Mutating a minibinder against a Sphingobium Crp/Fnr-family regulator

The chemical problem at this site is that greasy and charged groups lie side by side. The target, a Crp/Fnr-family transcriptional regulator from Sphingobium, presents leucines and phenylalanines among arginines and carboxylates, spread over helices and loops. Covering nonpolar surface is generally favorable, while stripping water from a charge has a cost, and our 65-residue minibinder faces both. Every statement about binding here is deduced from computed structures, with nothing measured.

The target sequence: MSSLDIPHAAMKDSITTLNLAAHWPLGRPDRDMINALACRTLPPLRTGTDLFAQGDRLTSIFLLLEGWAARYKMLEDGRRQIVSLLLPGDLCDPFCFLLHRADHGVTALTPIKVAEVGRNQFEEIALSHPEVTRAMWINALITASIQREWCVNLGRRTALERFSHLFCELYHRLLTVGLVSGGGFHFPVTQLELADATGLTMVHTNRILQEMRRQRLIELHRRHLVVPDLAALERVCAFDPYYLHPAAQETS

The starting binder: MPKRNRYGLTEEEDERDFRRTFGRTSLVILAALIQSALNNGELSGEQAALGRRIRRRALRMIARL

The predicted pose of the binder on its target:
């Protein structure tokens, strides 16, 4: 009769492991490495806390495990532009050690749980698990692709198209990491934050959200957003997910 | 008196530190991406042999930094 416990089933992959594996094949050893990195968490950061500010030296990669954050820039007069949303599973930022200082800030939109990877750790992992490094590179390229699409939103899409496109993007990104259920997802972004992300006033933002509800393009209640008919929402903005580089189906 | 940032470094010290660490990190990324290309059959024949030699040299340089 052994006193040893029977090992449990393999550890469930972290949400960041799911994100990285979606775009580059990762075997069990690589996934286990990312899962281990995801355990090295900081104490939770409160809403409104900066993970880093513009001008800060970039010393660590952060894995966003729970909660939402935003990349932002401040103008000299105090106006804020949210330039991207960071979702559970995202990295912030792979290869940051190739830059001297942050060109933007990252702030918590909710309480967030992050794991931290310093330079020495990153270098050891990059040498021992090169496929993880390849996945991080692809992740950085997709982040840049999303940023280009946000430029199109701000410069050419109407307010209704802009919100429709943003919600389609969030739907697809959250689906990749298994956070869409029943056509809906947790959406903890305030109207002020949504206005700062879309370049609109709060009044205009509220008006567009009410119109989208009236058209049954979305249901939004208690920070839960449901898209009843994704194809209908996608038609509003002619959404094309190609810029997200969706993975080929695992059987194709 | 020279200004110091949140890490206790002057601008000159901070720039020197960045330049030193940039080189090492760059070599690490190069080595990792070459190995991924080798692993995935994306280099063949003489290109694979060349890739292995470049990676080995990068690793020797990393060890010296």
């Amino acid at each position: 009769m052994s006193s040893l416990d029977i090992p449990h089933a393999a550890m469930k992959d972290s949400i960041t492991t799911l994100n990285l594996a979606a775009h580059w094949p990762l075997g069990r050893p690589d996934r286990d490495m990312i899962n281990a990195l995801a355990c090295r968490t900081l104490p939770p950061l409160r809403t409104g806390t900066d993970l880093f500010a513009q001008g800060d030296r970039l010393t660590s990669i952060f894995l966003l495990l729970e909660g939402w954050a935003a990349r932002y820039k401040m103008l000299e007069d105090g106006r804020r532009q949210i330039v991207s949303l960071l979702l559970p599973g995202d990295l912030c930022d792979p290869f940051c050690f190739l830059l001297h200082r942050a060109d933007h800030g990252v702030t918590a939109l909710t309480p967030i749980k992050v794991a931290e990877v310093g330079r020495n750790q990153f270098e050891e992992i990059a040498l021992s698990h090169p496929e993880v490094t390849r996945a991080m590179w692809i992740n950085a390229l997709i982040t840049a692709s999303i940023q280009r699409e946000w430029c199109v939103n701000l410069g050419r899409r109407t307010a209704l198209e802009r919100f429709s496109h943003l919600f389609c993007e969030l739907y697809h990104r959250l689906l990749t990491v298994g956070l869409v259920s029943g056509g809906g997802f947790h959406f903890p972004v305030t109207q002020l934050e949504l206005a700062d992300a879309t370049g609109l006033t709060m009044v205009h933002t509220n008006r567009i959200l009410q119109e989208m509800r009236r058209q049954r393009l979305i249901e939004l209640h208690r920070r839960h957003l449901v898209v009843p008919d994704l194809a209908a929402l996608e038609r509003v903005c002619a959404f094309d997910p190609y810029y997200l580089h969706p993975a080929a189906q695992e059987t194709s | 008196m020279p200004k110091r940032n949140r890490y206790g470094l002057t601008e000159e010290e901070d720039e020197r530190d960045f330049r030193r660490t940039f080189g090492r990190t760059s070599l690490v990324i190069l080595a990792a991406l070459i190995q991924s290309a080798l692993n995935n059959g994306e280099l063949s024949g003489e290109q694979a042999a060349l890739g292995r030699r470049i990676r080995r040299r990068a690793l020797r340089m990393i060890a010296r930094l």

Mutations are always in the binder, and the partners they touch belong to the target. Each mutant is made from and compared with the parent sequence, meaning the best design so far.

The first mutant has histidine in place of Arg6, proline in place of Asp14 and tryptophan in place of Arg24. All three originals form salt bridges: Arg6 with target Asp56, Asp14 with Arg57 and Arg101, and Arg24 with Glu123. It ranks lower, and its placement on the target is uncertain. Losing those charges could be responsible, as could a proline in the first helix.

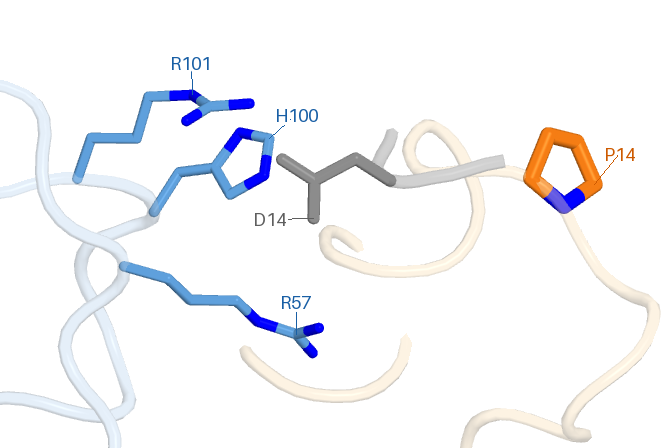
Proline (orange) in place of Asp14 (gray), overlaid on the parent's pose, with target Arg57, His100 and Arg101 in blue. Dashes in these pictures mark polar contacts in a single prediction; some don't hold up in repeat predictions, and the text doesn't count them.

Next comes proline in place of Arg6, the loop residue paired with target Asp56, along with arginine in place of Glu46, which has no lasting contact. This mutant ranks higher and becomes the parent sequence. Neither new residue holds onto the target, so the contacts don't explain the gain, though the Asp56 salt bridge appears dispensable.

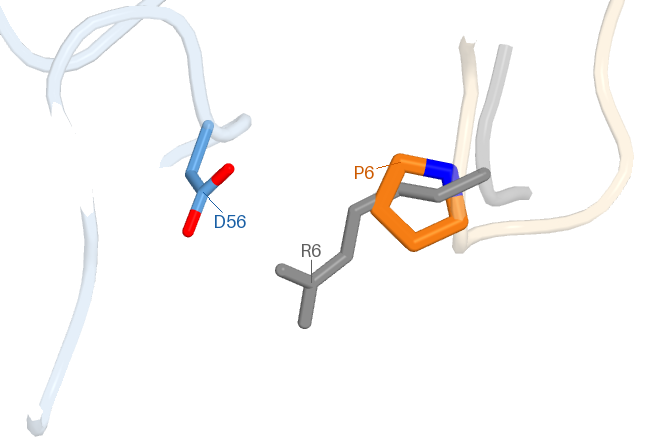
Proline in place of Arg6, with target Asp56.

Phe22 rests against target Leu98, and Ala37 grazes Arg134. With tryptophan in place of Phe22 and glutamate in place of Ala37, the design is expected to be a weaker binder. No reliable pose emerges. The indole may be too large for the space by Leu98, but the glutamate could equally be at fault.

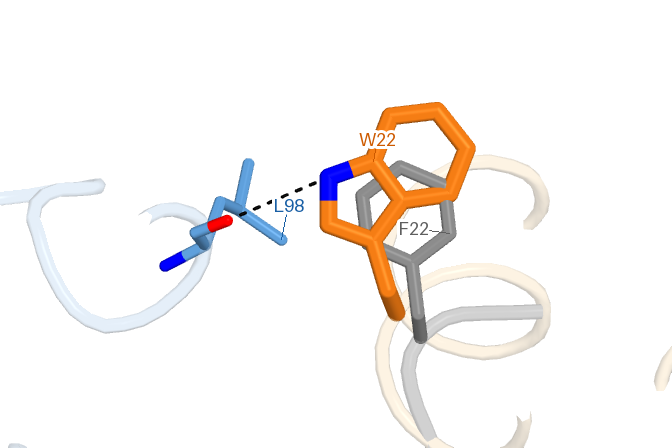
Tryptophan in place of Phe22, with target Leu98.

Now take asparagine in place of Asp17, isoleucine in place of Val28 and serine in place of Leu59. Asp17 pairs with target Arg57, Val28 lies against Glu123 and Leu127, and Leu59 just reaches Leu127 from the second helix. The mutant ranks far lower and cannot be placed with confidence. Removing a salt bridge while disturbing the nonpolar cover over Leu127 is a plausible cause.

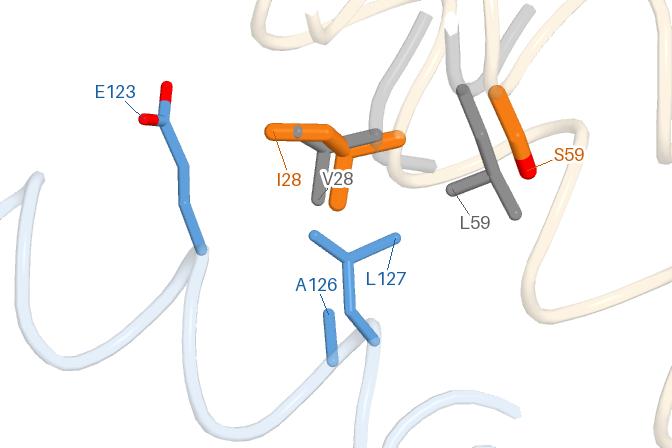
Isoleucine in place of Val28 and serine in place of Leu59, with target Glu123, Ala126 and Leu127.

Another mutant carries isoleucine in place of Leu9, lysine in place of Arg24 and serine in place of Thr25. Leu9 brushes target Arg57 from a loop, while Arg24 and Thr25 meet Glu123 through a salt bridge and a hydrogen bond, respectively. The result ranks lower. Lys24 and Ser25 keep both interactions, and Ile9 makes no consistent contact. Since the polar links survive, the cost may lie in packing, perhaps the loss of threonine's methyl group.

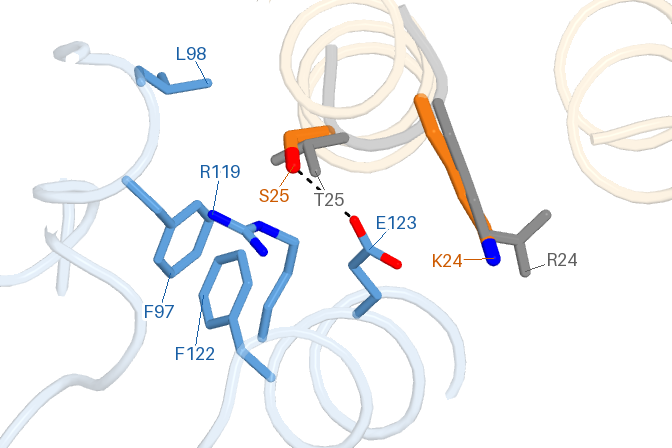
Serine in place of Thr25 and lysine in place of Arg24, with target Leu98, Phe122 and Glu123.

Phe18 sits on target Leu98, Leu99 and His100, and Glu42, in a binder loop, pairs with Arg134. Putting tryptophan in place of Phe18 and glutamine in place of Glu42 gives what is expected to be a weaker binder. Trp18 hydrogen-bonds to the Leu99 backbone but leaves Leu98, and Gln42 reduces the salt bridge to a hydrogen bond. The new bonds probably fail to repay the lost packing and charge attraction.

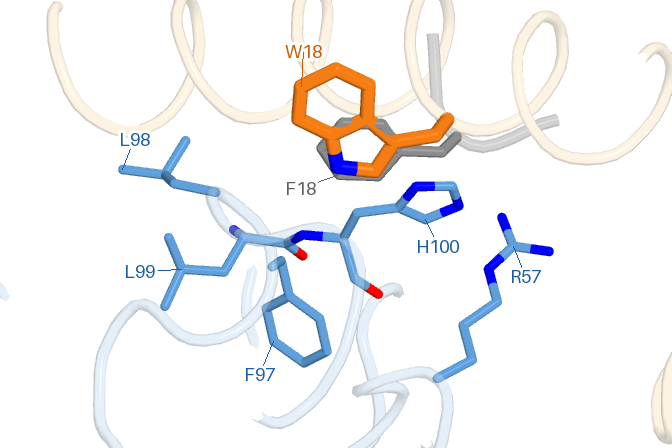
Tryptophan in place of Phe18, with target Leu98, Leu99 and His100.

Consider glutamine in place of Glu15 and methionine in place of Ser36. Glu15 leans on target His100, while Ser36 touches Pro130 and hydrogen-bonds to Glu131 and Arg134. This pair ranks far lower, with no trustworthy pose. Methionine is the likelier culprit, being much longer than serine and lacking its hydroxyl.

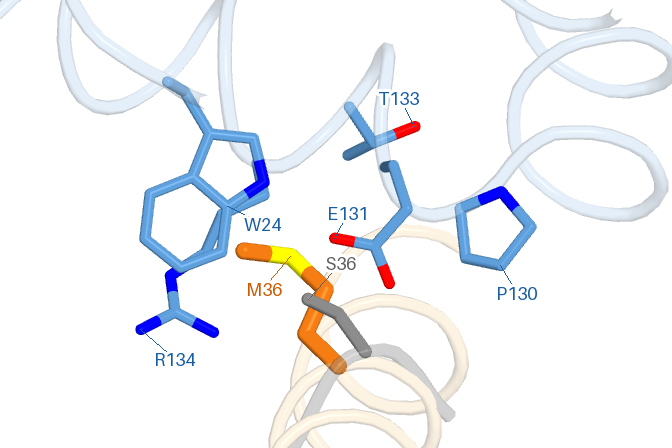
Methionine in place of Ser36, overlaid on the parent's pose, with target Pro130, Glu131 and Arg134.

The following mutant has aspartate in place of Glu15, the neighbor of target His100, and phenylalanine in place of Leu59, which lightly touches Leu127. It ranks below the parent sequence. Asp15 hardly reaches His100, and Phe59 has no stable contact, suggesting that a shorter acid and a rigid ring each give up a little fit.

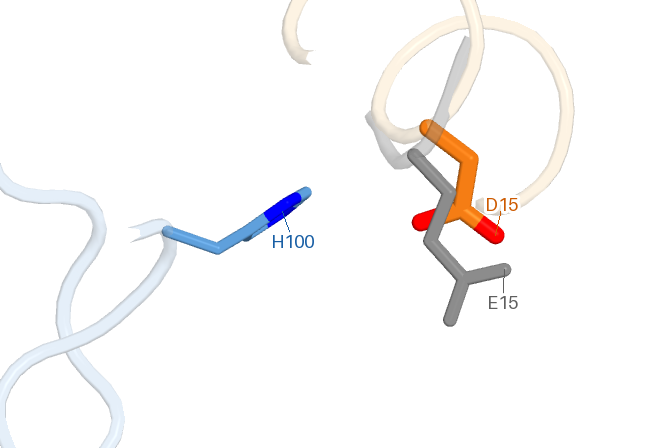
Aspartate in place of Glu15, with target His100.

Near the binder's two ends, neither Lys3 nor Arg64 has a regular partner on the target. With asparagine in place of Lys3 and leucine in place of Arg64, the design ranks higher, and both mutations are kept. Asn3 skims target Gly55, Asp56, Arg57 and Arg101, and binder Leu59 settles against Leu127. Such modest contacts offer only a partial explanation.

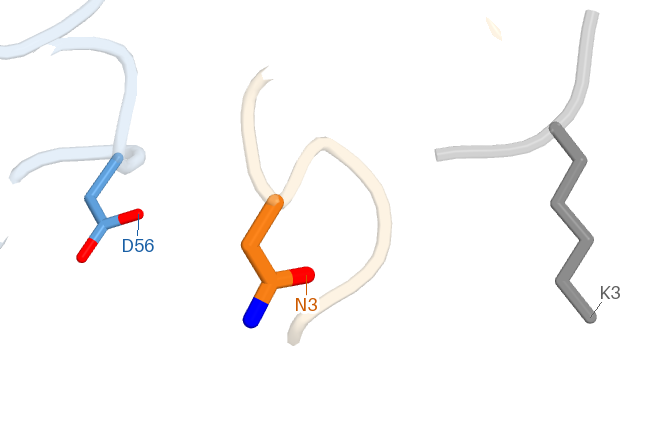
Asparagine in place of Lys3, with the earlier binder overlaid on the mutant's pose and target Asp56 drawn.

Then there is isoleucine in place of Thr25, alone. In the current parent sequence, the threonine touches target Leu98 and hydrogen-bonds to Glu123. The mutant is expected to be a stronger binder and is carried forward. Ile25 gives up the hydrogen bond and nestles against Phe97, Leu98 and Phe122. This cluster seems to reward nonpolar bulk, which also fits the earlier serine result. Elsewhere, binder Met1, Pro2 and Pro6 gain contacts with target Leu51, Asp50 and Thr59, while Thr21 loses its packing against Arg119 and Ala32 leaves Ala126.

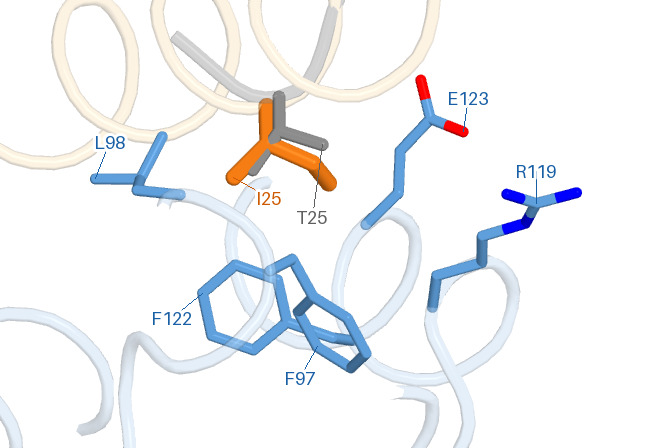
Isoleucine in place of Thr25, with target Phe97, Leu98, Phe122 and Glu123.

The first helix next receives aspartate in place of Glu11, glutamine in place of Glu15 and alanine in place of Gly23. Of the originals, only Glu15 meets the target, faintly, at His100. This combination ranks higher and takes over as the parent sequence. The three positions engage the target no more than before, although Ile25 adds contact with Glu123. Alanine may steady the helix better than glycine, but no mutant tests it alone. Gln15 is tolerated here, which strengthens the earlier suspicion of Met36.

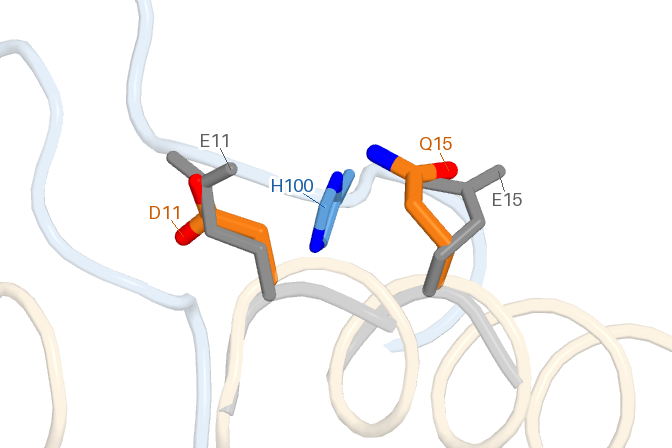
Glutamine in place of Glu15 and aspartate in place of Glu11, with target His100.

Asp14 bridges target Arg57 and Arg101 and hydrogen-bonds to His100. With tryptophan in place of Asp14 as its only mutation, the design is expected to be a much weaker binder. Trp14 lies against Arg57 and His100 and bonds to the His100 backbone. Nearby binder residues pick up polar contacts, but Met1 and Pro2 lose their hold on target Asp50, and Asn3 its bond to Asp56. Apparently none of the gains replaces a compact negative charge between two arginines.

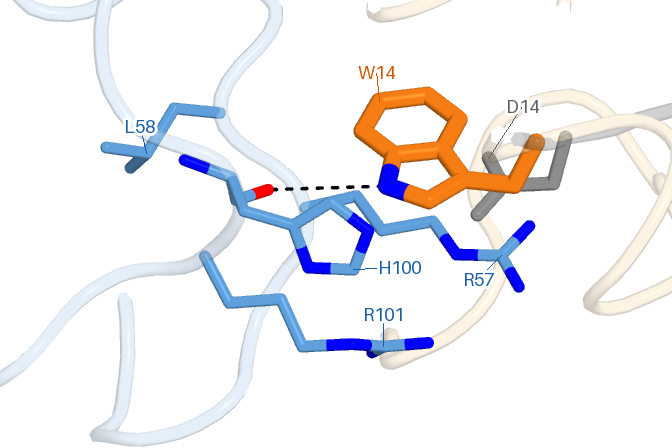
Tryptophan in place of Asp14, with target Arg57, His100 and Arg101.

A further mutant combines histidine in place of Tyr7, glutamine in place of Arg24 and asparagine in place of Val28. Tyr7 reaches from its loop to target Arg57, Thr59 and Arg119, Arg24 pairs with Glu123, and Val28 covers Glu123 and Leu127. It ranks far lower, and the prediction settles on no dependable arrangement. A smaller ring, a missing charge and an amide facing leucine could all contribute.

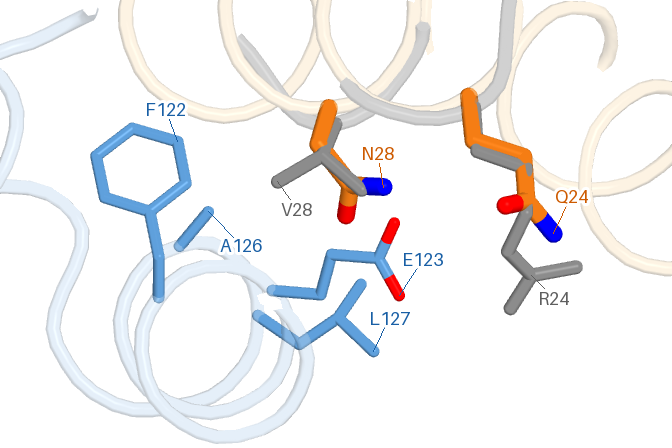
Asparagine in place of Val28 and glutamine in place of Arg24, with target Glu123 and Leu127.

What about tyrosine in place of both Pro6 and Phe18? Pro6 by now rests on target Arg57 and Thr59, and Phe18 on Leu98, Leu99 and His100. The mutant ranks lower. Tyr18 keeps those partners and adds a hydrogen bond to the Leu98 backbone, but Tyr6 finds no steady partner. Although binder Tyr7 and Thr21 gain contacts, the N-terminus loses those with target Asp50 and Ala53. Proline may help shape that loop, though a cost from the hydroxyl of Tyr18 can't be excluded.

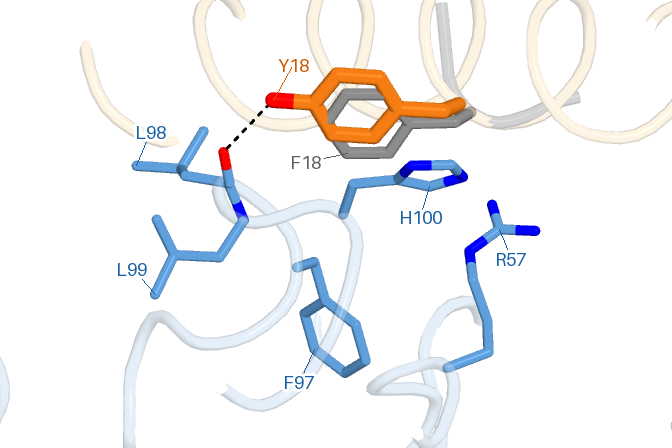
Tyrosine in place of Phe18, with target Leu98, Leu99 and His100.

Arginine in place of Ala49 alters a second-helix position with no persistent target contact. The ranking is essentially unchanged, and the parent sequence stays. Arg49 finds no partner either, which probably explains the indifference, although binder Met1 loses its backbone bond to target Asp50.

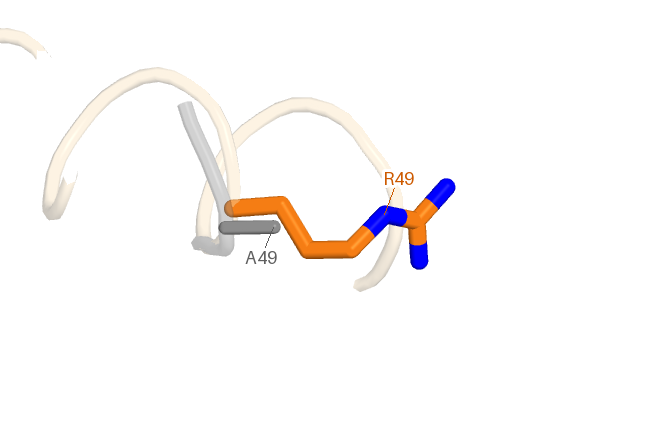
Arginine in place of Ala49, with no target residue near enough to draw.

The best design overall therefore carries Asn3, Pro6, Asp11, Gln15, Ala23, Ile25, Arg46 and Leu64. It ranks far higher than the starting binder, and its interface is predicted with confidence.

Its sequence: MPNRNPYGLTDEEDQRDFRRTFARISLVILAALIQSALNNGELSGRQAALGRRIRRRALRMIALL

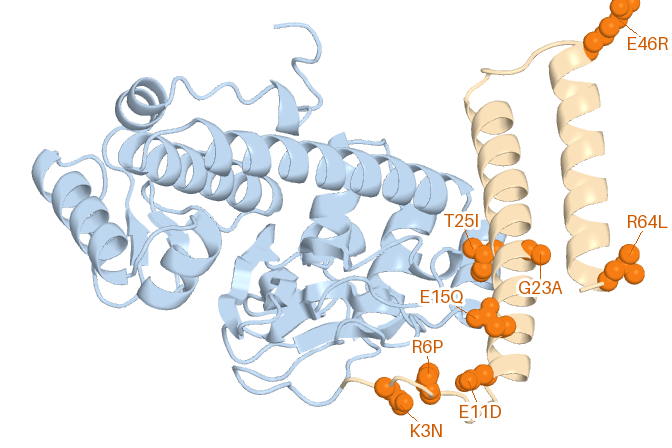
The final complex, with the target pale blue, the binder pale orange and side chains that differ from the start as orange spheres.

For this target, the predictions favor a helix with a nonpolar center and polar groups on either side. Binder Phe18, Phe22, Ile25 and Ile29 cover the patch around target Leu98, while Val28 and Leu59 cover Leu127. The cleanest evidence there is at position 25, where isoleucine outranks threonine despite losing a hydrogen bond.

On one flank, they favor carboxylates at binder position 14 and, less certainly, 17, facing target Arg57, Arg101 and Arg119, with the loop containing Pro6 and Tyr7 lying alongside. Binder Arg24 pairs with Glu123 beside the nonpolar patch. On the other flank, small, polar Ser36 joins Asn39, Asn40 and Glu42 in serving target Glu131 and Arg134.

The clearest thing to avoid is trading the charge of Asp14 for aromatic bulk. Larger rings at 18 or 22, a long side chain at 36 and polar residues at 28 or 59 also appear in lower-ranked mutants, but always alongside other mutations, so treat those as tentative cautions.